The starting design is a 68-residue minibinder that lays its second and third helices against a mostly helical surface of its target, a Fido domain-containing protein from Sulfolobaceae.

Target sequence: MENKFRLIVTSLDKSFITWLNDRVLKEEDPSLTSTVINEGNIEGAIYSAVMDFEINHNISRSLAVLIHHLVVGHPFADGNKRTATTLLITLISKLYERDVVLEENLMNSLITIIAEISNESENDIDKLQKIIEEIMKNLTVHY

Starting design: GLDELKAQVEAVVADKGMPHAEAFIKLDKLAQELFDYVDENDLTEEEFALAEEILQMIKNYDMELADN

Predicted starting complex, target first:
Amino acid sequence: MENKFRLIVTSLDKSFITWLNDRVLKEEDPSLTSTVINEGNIEGAIYSAVMDFEINHNISRSLAVLIHHLVVGHPFADGNKRTATTLLITLISKLYERDVVLEENLMNSLITIIAEISNESENDIDKLQKIIEEIMKNLTVHY
Amino acid sequence: GLDELKAQVEAVVADKGMPHAEAFIKLDKLAQELFDYVDENDLTEEEFALAEEILQMIKNYDMELADN
Repeated sequence: MENKFRLIVTSLDKSFITWLNDRVLKEEDPSLTSTVINEGNIEGAIYSAVMDFEINHNISRSLAVLIHHLVVGHPFADGNKRTATTLLITLISKLYERDVVLEENLMNSLITIIAEISNESENDIDKLQKIIEEIMKNLTVHY
Repeated sequence: GLDELKAQVEAVVADKGMPHAEAFIKLDKLAQELFDYVDENDLTEEEFALAEEILQMIKNYDMELADN
């Protein structure tokens, strides 16, 4: 699982994340198109997630760093939080090789945590890590 | 190994007549084989870079198929 995660996260790039932003916007309104306003902040978020994993070897923590830095970095003109949410679900789905279907309360909690991300990096990252751990825990239970 | 996986991905990408649903299924299977290979083997830095290249090829074609 760790080697697969490393492959997934090191293979992220600006092109894929921008494509997700474009898809998220077009779901709301087909006339919308992704606009990148802080290009370096996409790659910065990826780099931070990779470096955190190489230090801590914790998948949930690395994902939390990625999502937090992407939201705070505000690389797109619109849809940053929705893109971050979609990216998180996509990466967890790739990691577990299955569709991620969240209970309504878990999805609402995730959306709320992402919506409330602020300048307090440590507290926001800890909250993200905990909700990601809960999501992954539900994927490993088979009843 | 990884060279065979790369060649199989290249074959799917090159077949522009393949129905999109079939291409998605084949690429998904090849991605699973890539992930299994990476988890089952100790890769050198060069091998890991090749694995990244293969995954990038899959992702790029998935995006192209989804947009059309």

All structures and binding outcomes here are computed, and none has been measured in an experiment.

The binder's Leu34, Phe35, Phe48, Ala51, Glu52 and Leu55 gather around target Leu7. To one side, binder Asp39 meets the beginning of the target chain. To the other, the end of the binder's third helix lies over target Phe16, Trp19 and Arg23. Each design is made from, and compared with, the best one so far, called the template. The starting design is the first template.

Problem: Binder Asn41, in a loop, only grazes target Asn3, while Phe48, in the third helix, rests against target Arg6 and Leu7. How does the Asn41Arg+Phe48Met design bind compared with the template?

Solution: It is predicted to bind more weakly, so the template stays. Arg41 makes a backbone hydrogen bond to target Asn3, and Met48 keeps Leu7 but loses Arg6. A flexible chain may cover this patch less well than a broad ring, though the effects of the two mutations cannot be separated.

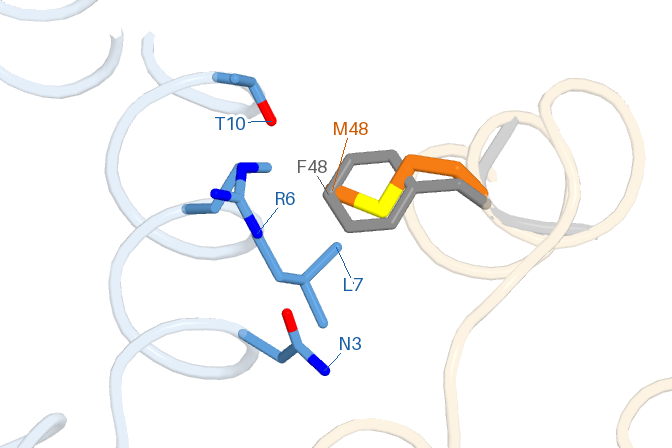
Phe48Met is shown with the old side chain in gray, the new one in orange, and target Asn3, Arg6, Leu7 and Thr10 in blue. Each close-up shows one of several predicted models, with close polar atoms joined by dashes; some don't hold up in repeat predictions, and the text doesn't count them.

Problem: In the binder's second helix, Phe35 sits among target Lys4, Leu7, Ile8 and Glu97. Asp39 hydrogen-bonds to the backbone of target Met1 and Lys4. Is Phe35Tyr+Asp39Gln predicted to bind more strongly?

Solution: No, predicted binding is far weaker, and neither mutation is kept. The design cannot be placed reliably on the target, so its contacts are unknown. The tyrosine hydroxyl might crowd a snug site, or neutral glutamine might be a poor substitute for a negative charge.

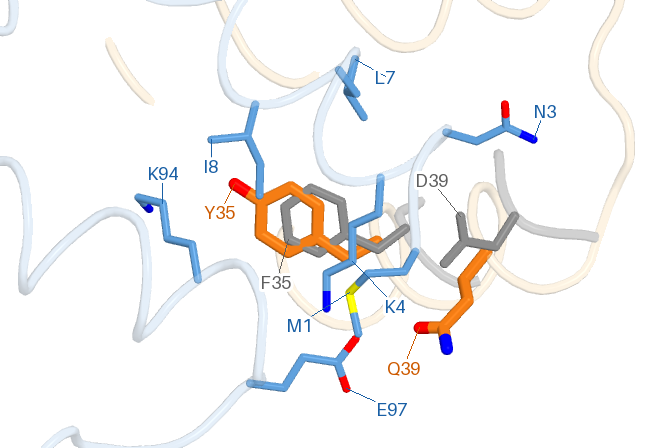
Phe35Tyr+Asp39Gln is shown with target Met1, Asn3, Lys4, Leu7, Ile8 and Glu97.

Problem: Binder Leu55, in the third helix, lies against target Leu7 and Ser11. Does Leu55Arg make a better or a worse binder?

Solution: A worse one, by prediction, so leucine stays. Arg55 touches the same residues, but its neighbours shift. Binder Ala51 leaves Leu7, Gln56 moves its hydrogen bond from target Asp13 to the Ser11 backbone, and Lys59 gives up that backbone for a salt bridge with Asp13. Placing a charge beside nonpolar Leu7 probably costs more than the salt bridge returns.

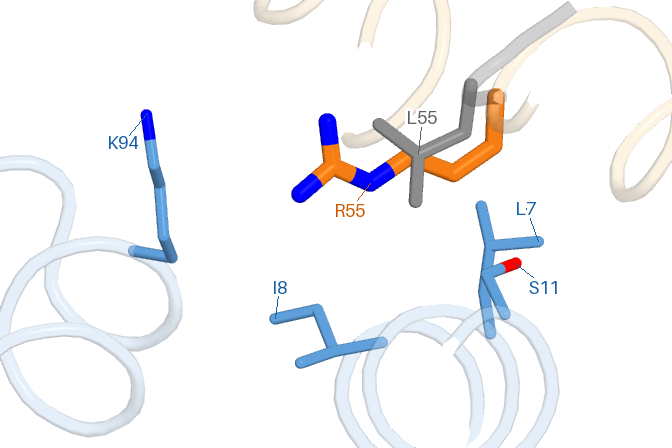
Leu55Arg is shown with target Leu7, Ile8, Ser11 and Lys94.

Problem: Binder Asp39 leans on target Lys4 and hydrogen-bonds to the backbone there and at Met1. Does Asp39Glu improve recognition of the target?

Solution: Yes, predicted recognition improves, and this design becomes the template. Glu39 keeps those contacts, adds a hydrogen bond to the backbone of target Asn3 and settles against Met1. The first turn of a helix has unpaired backbone NH groups that suit a carboxylate, and the longer side chain seems to reach them better.

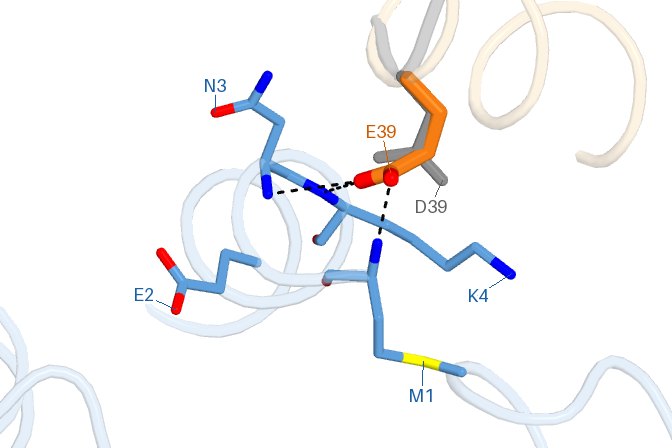
Asp39Glu is shown with target Met1, Glu2, Asn3 and Lys4.

Problem: Binder Glu39 now hydrogen-bonds to the backbone of target Met1, Asn3 and Lys4. Does Glu39Lys raise binding?

Solution: It doesn't; it lowers predicted binding sharply, and glutamate stays. No dependable arrangement of the complex emerges. Lysine's charged amine cannot accept hydrogen bonds from backbone NH groups, and it is probably repelled by the positive end of the helix and by target Lys4.

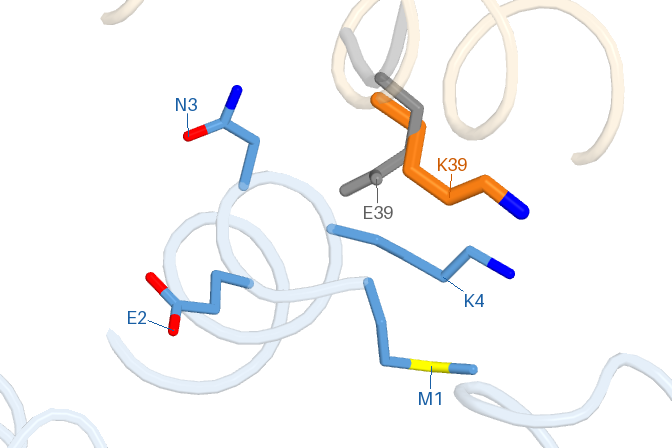
Glu39Lys is laid onto the template's pose beside target Met1, Glu2, Asn3 and Lys4.

Problem: Binder Phe35 touches target Lys4, Leu7, Ile8 and Glu97, and Glu39 caps the target's first helix. How does Phe35Arg+Glu39Gln bind compared with the template?

Solution: It is expected to bind far more weakly and is set aside. Its position on the target is uncertain. Arginine brings charge to a largely nonpolar site, while glutamine removes charge from the cap. Either or both could be responsible.

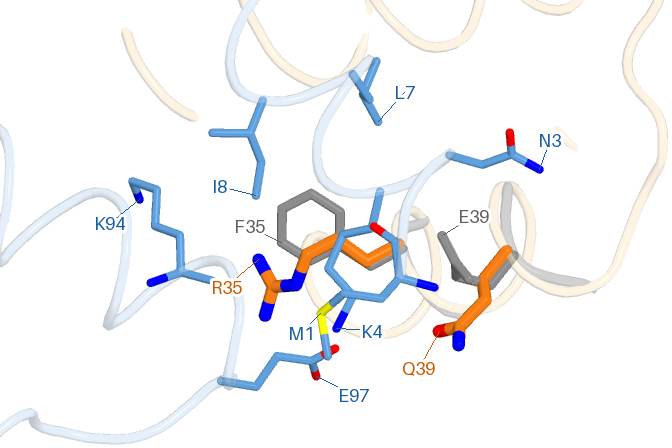
Phe35Arg+Glu39Gln is laid onto the template's pose beside target Met1, Asn3, Lys4, Leu7, Ile8 and Glu97.

Problem: Binder Ala51, in the third helix, touches only target Leu7. Is Ala51Met predicted to bind more strongly?

Solution: No, modelled binding is much weaker, and alanine stays. There is no trustworthy structure to inspect. Several binder side chains already surround Leu7, so methionine probably has no room where a methyl group fits.

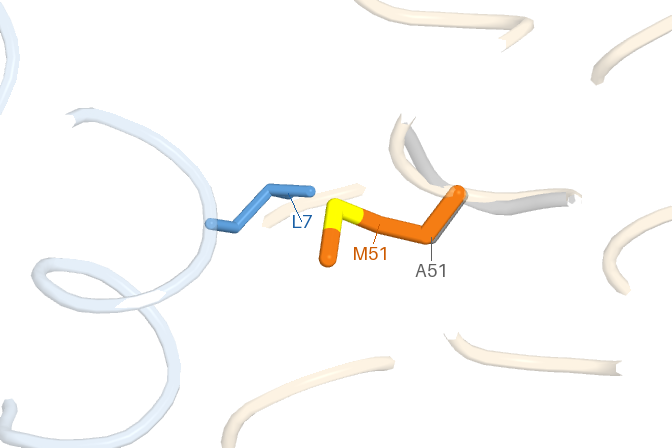
Ala51Met is laid onto the template's pose beside target Leu7.

Problem: Further along the third helix, binder Lys59 hydrogen-bonds to the backbone of target Ser11 and rests on Phe16. Does Lys59Thr make a better or a worse binder?

Solution: A better one, as computed, and it becomes the template, with Glu39 carried along. Thr59 keeps the Phe16 contact without the hydrogen bond, and binder Gln56 now lies against Ser11. A short, branched side chain may let the helix sit closer, and it has less freedom to lose on binding.

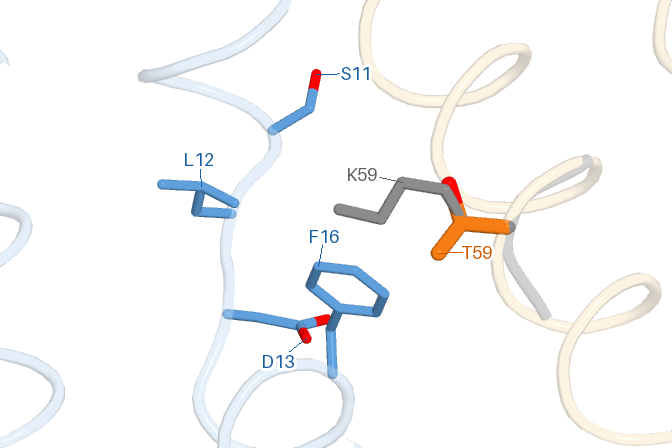
Lys59Thr is shown with target Ser11, Leu12, Asp13 and Phe16.

Problem: Binder Val38, in the second helix, touches target Asn3, and Glu39 holds the backbone of Met1, Asn3 and Lys4. Does Val38Leu+Glu39Arg improve recognition?

Solution: No, predicted recognition worsens greatly, and the template stands. The design finds no convincing fit. Arginine reverses the charge at position 39, as lysine does, which could be explanation enough. The effect of the larger Leu38 remains unknown.

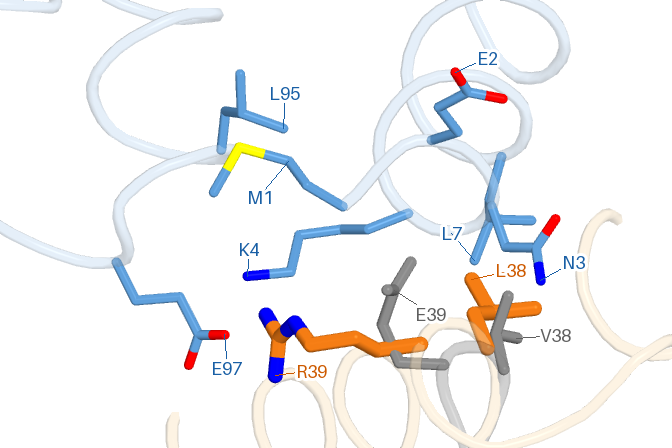
Val38Leu+Glu39Arg is laid onto the template's pose beside target Met1, Glu2, Asn3, Lys4 and Leu7.

Problem: Binder Glu52, in the third helix, lies along target Leu7 and hydrogen-bonds to Thr10. Does Glu52Gln raise binding?

Solution: It doesn't; predicted binding is about level, and the mutation is not kept. Gln52 preserves these contacts and adds a hydrogen bond to the Thr10 backbone. Binder Leu55 also reaches target Ile8, and Ala66 makes a backbone hydrogen bond to target Arg23. The charge at position 52 seems dispensable, and the extra contacts bring no clear benefit.

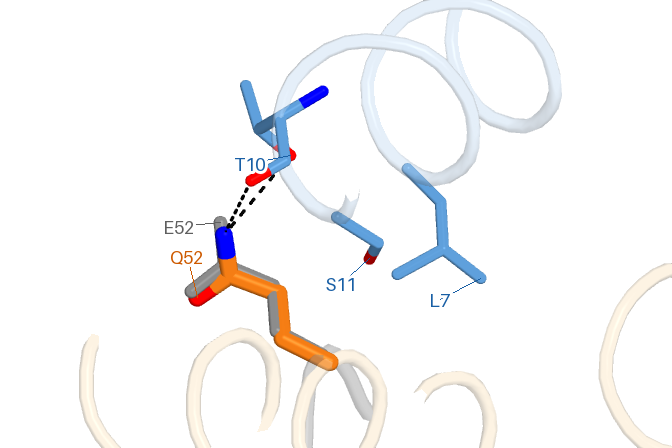
Glu52Gln is shown with target Leu7, Thr10 and Ser11.

Problem: Binder Leu55 still rests on target Leu7 and Ser11. How does Leu55Tyr bind compared with the template?

Solution: It is predicted to bind about as the template does, so leucine stays. Tyr55 keeps those partners, adds target Ile8 and hydrogen-bonds to Lys94. Binder Val38 and Glu39 gain contacts with target Asn3, while Ala51 loses Leu7. Taken with the arginine result, this suggests that the site accepts a larger side chain if it is mostly nonpolar.

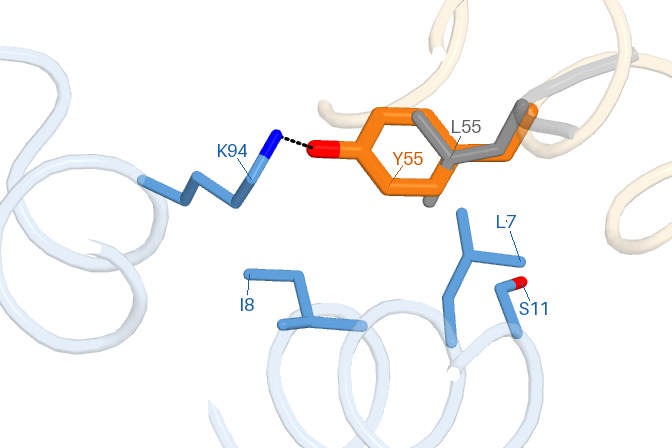
Leu55Tyr is shown with target Leu7, Ile8, Ser11 and Lys94.

Problem: Binder Met63, late in the third helix, nestles against target Phe16 and Trp19. Is Met63Trp predicted to bind more strongly?

Solution: No, computed binding is far weaker, and methionine stays. Trp63 touches target Ser15 and Trp19 but loses Phe16. Elsewhere, binder Leu55 gains Ile8 and Ala51 loses Leu7. Methionine can probably bend to fit both aromatic side chains in a way that the bulky, rigid indole cannot.

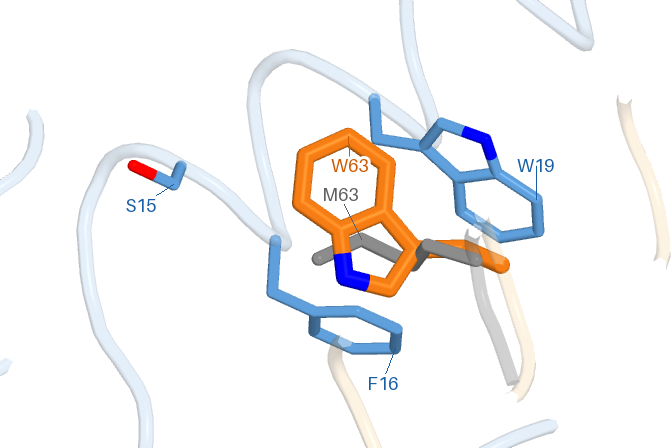
Met63Trp is shown with target Ser15, Phe16 and Trp19.

Problem: In the template, binder Gln32 of the second helix only brushes target Glu97, while Glu52 touches target Leu7 and hydrogen-bonds to Thr10. Does Gln32Ser+Glu52Val make a better or a worse binder?

Solution: A better one, according to the prediction, and both mutations join the template. Ser32 hydrogen-bonds to Glu97, and Val52 fits against Leu7, Thr10 and Ser11. Binder Phe48 gains target Thr10 and Leu55 gains Ile8, while Ala51 loses Leu7. The benefit may come from the new hydrogen bond, from closer nonpolar packing, or from both.

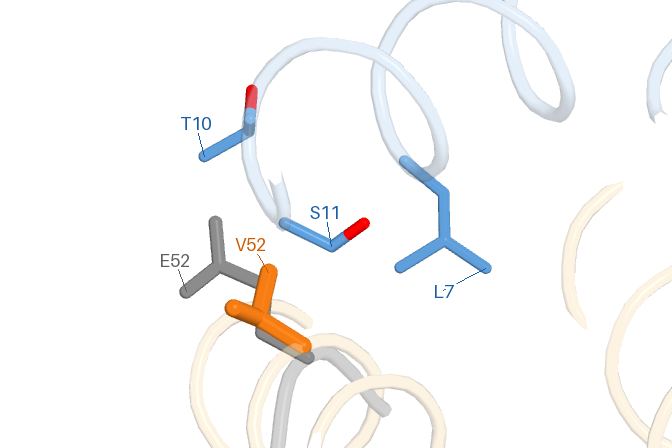
Glu52Val is shown with target Leu7, Thr10 and Ser11.

Problem: Binder Phe35 and Leu55 now share target Leu7 and Ile8, with Phe35 also touching Lys4 and Glu97, and Leu55 touching Ser11. Does Phe35Tyr+Leu55Val improve recognition?

Solution: No, modelled recognition is far worse, and neither mutation is kept. The complex is too uncertain for its contacts to be read. Both designs containing Tyr35 fare badly, which casts suspicion on the hydroxyl, but neither tests it alone. The shorter Val55 could also leave a gap.

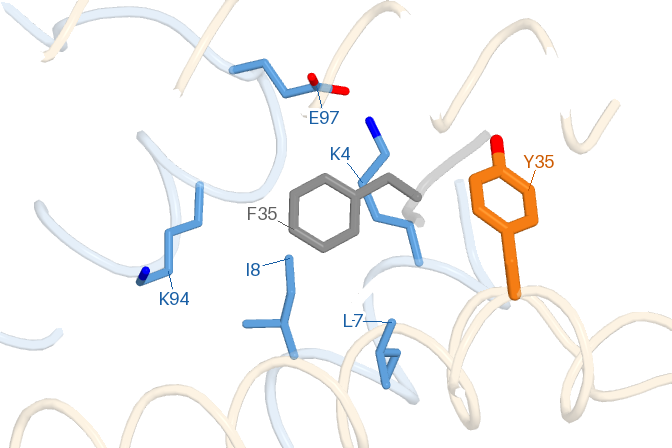
Phe35Tyr is laid onto the template's pose beside target Lys4, Leu7, Ile8, Lys94 and Glu97.

Problem: Binder Val52 meets target Leu7, Thr10 and Ser11. One turn along, Gln56 lies against Ser11 and hydrogen-bonds to its backbone. Does Val52Phe+Gln56His raise binding?

Solution: It doesn't; predicted binding falls, and the template stays. His56 reproduces the glutamine's contacts, but Phe52 loses Leu7 and binder Leu55 loses Ile8. Binder Ala51 regains Leu7, and Val38 adds a backbone hydrogen bond to target Asn3. The large ring may disturb the close packing, although histidine could share the blame.

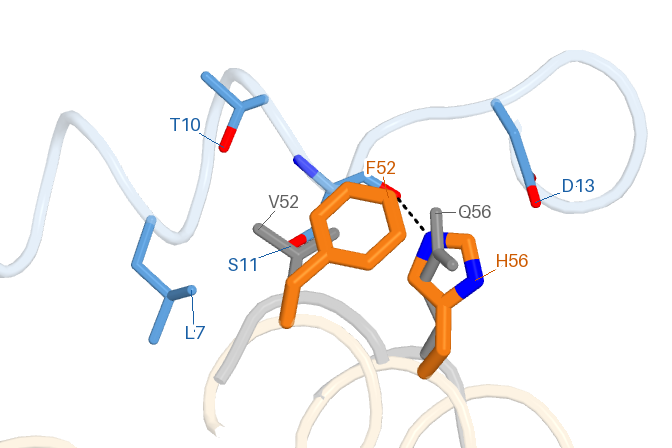
Val52Phe+Gln56His is shown with target Leu7, Thr10, Ser11 and Asp13.

Problem: Binder Asn60, in the third helix, has no lasting contact with the target. How does Asn60Gln bind compared with the template?

Solution: It is expected to bind much as the template does and is not adopted. Gln60 just skims target Ser15. The position probably lies too near the rim for a slightly longer amide to matter.

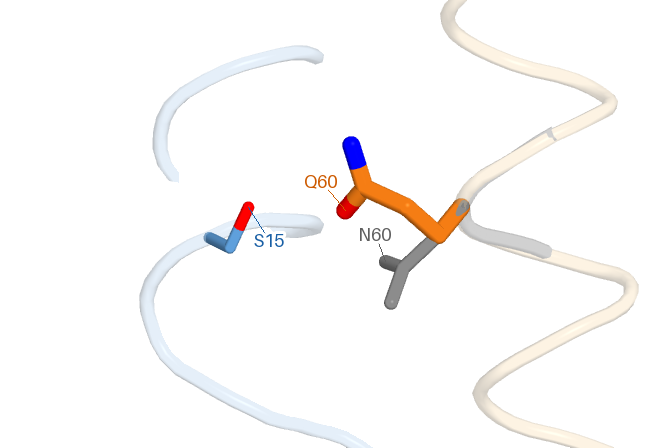
Asn60Gln is shown with target Ser15.

The best design of the series is Gln32Ser+Asp39Glu+Glu52Val+Lys59Thr. It is predicted to bind far better than the starting design, and its interface is modelled with confidence.

Final design: GLDELKAQVEAVVADKGMPHAEAFIKLDKLASELFDYVEENDLTEEEFALAVEILQMITNYDMELADN

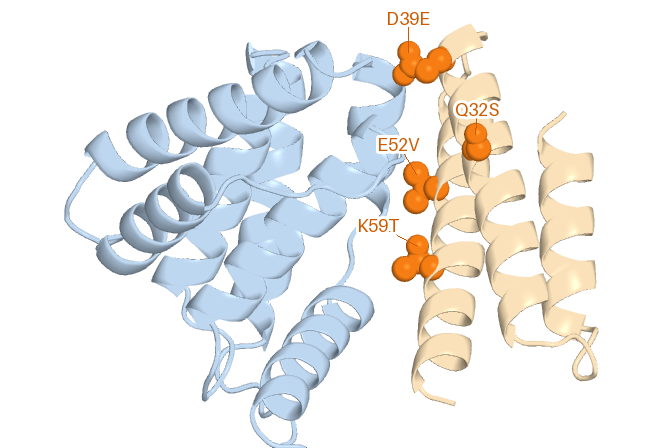
The whole final complex is shown with the target in pale blue, the binder in pale orange, and the side chains that differ from the start as orange spheres.

Against this target, the predictions favor a carboxylate at binder position 39 to cap the target's first helix, with glutamate ahead of aspartate. A positive charge there is best avoided. Glutamine appears only in much poorer designs, though always alongside another mutation.

Around target Leu7 and Ile8, they favor a closely fitted nonpolar cluster of binder Leu34, Phe35, Val38, Phe48, Val52 and Leu55. Neighbouring position 51 does best small, and position 55 tolerates tyrosine but fares worse with arginine. Keeping Phe35 and Phe48, using compact valine at 52 and offering Ser32 to target Glu97 are also favored, although that evidence comes from paired mutations.

At the target's aromatic patch, the predictions prefer threonine to lysine at binder position 59, against Phe16, and flexible methionine to tryptophan at 63, across Phe16 and Trp19. Binder Gln56 holds target Ser11, Ala66 rests on Trp19, and Asp67 bonds to Trp19 and Arg23, but their individual contributions are untested. Overall, the predictions reward side chains that match each site in size and charge, and extra bulk or extra hydrogen bonds do not reliably help.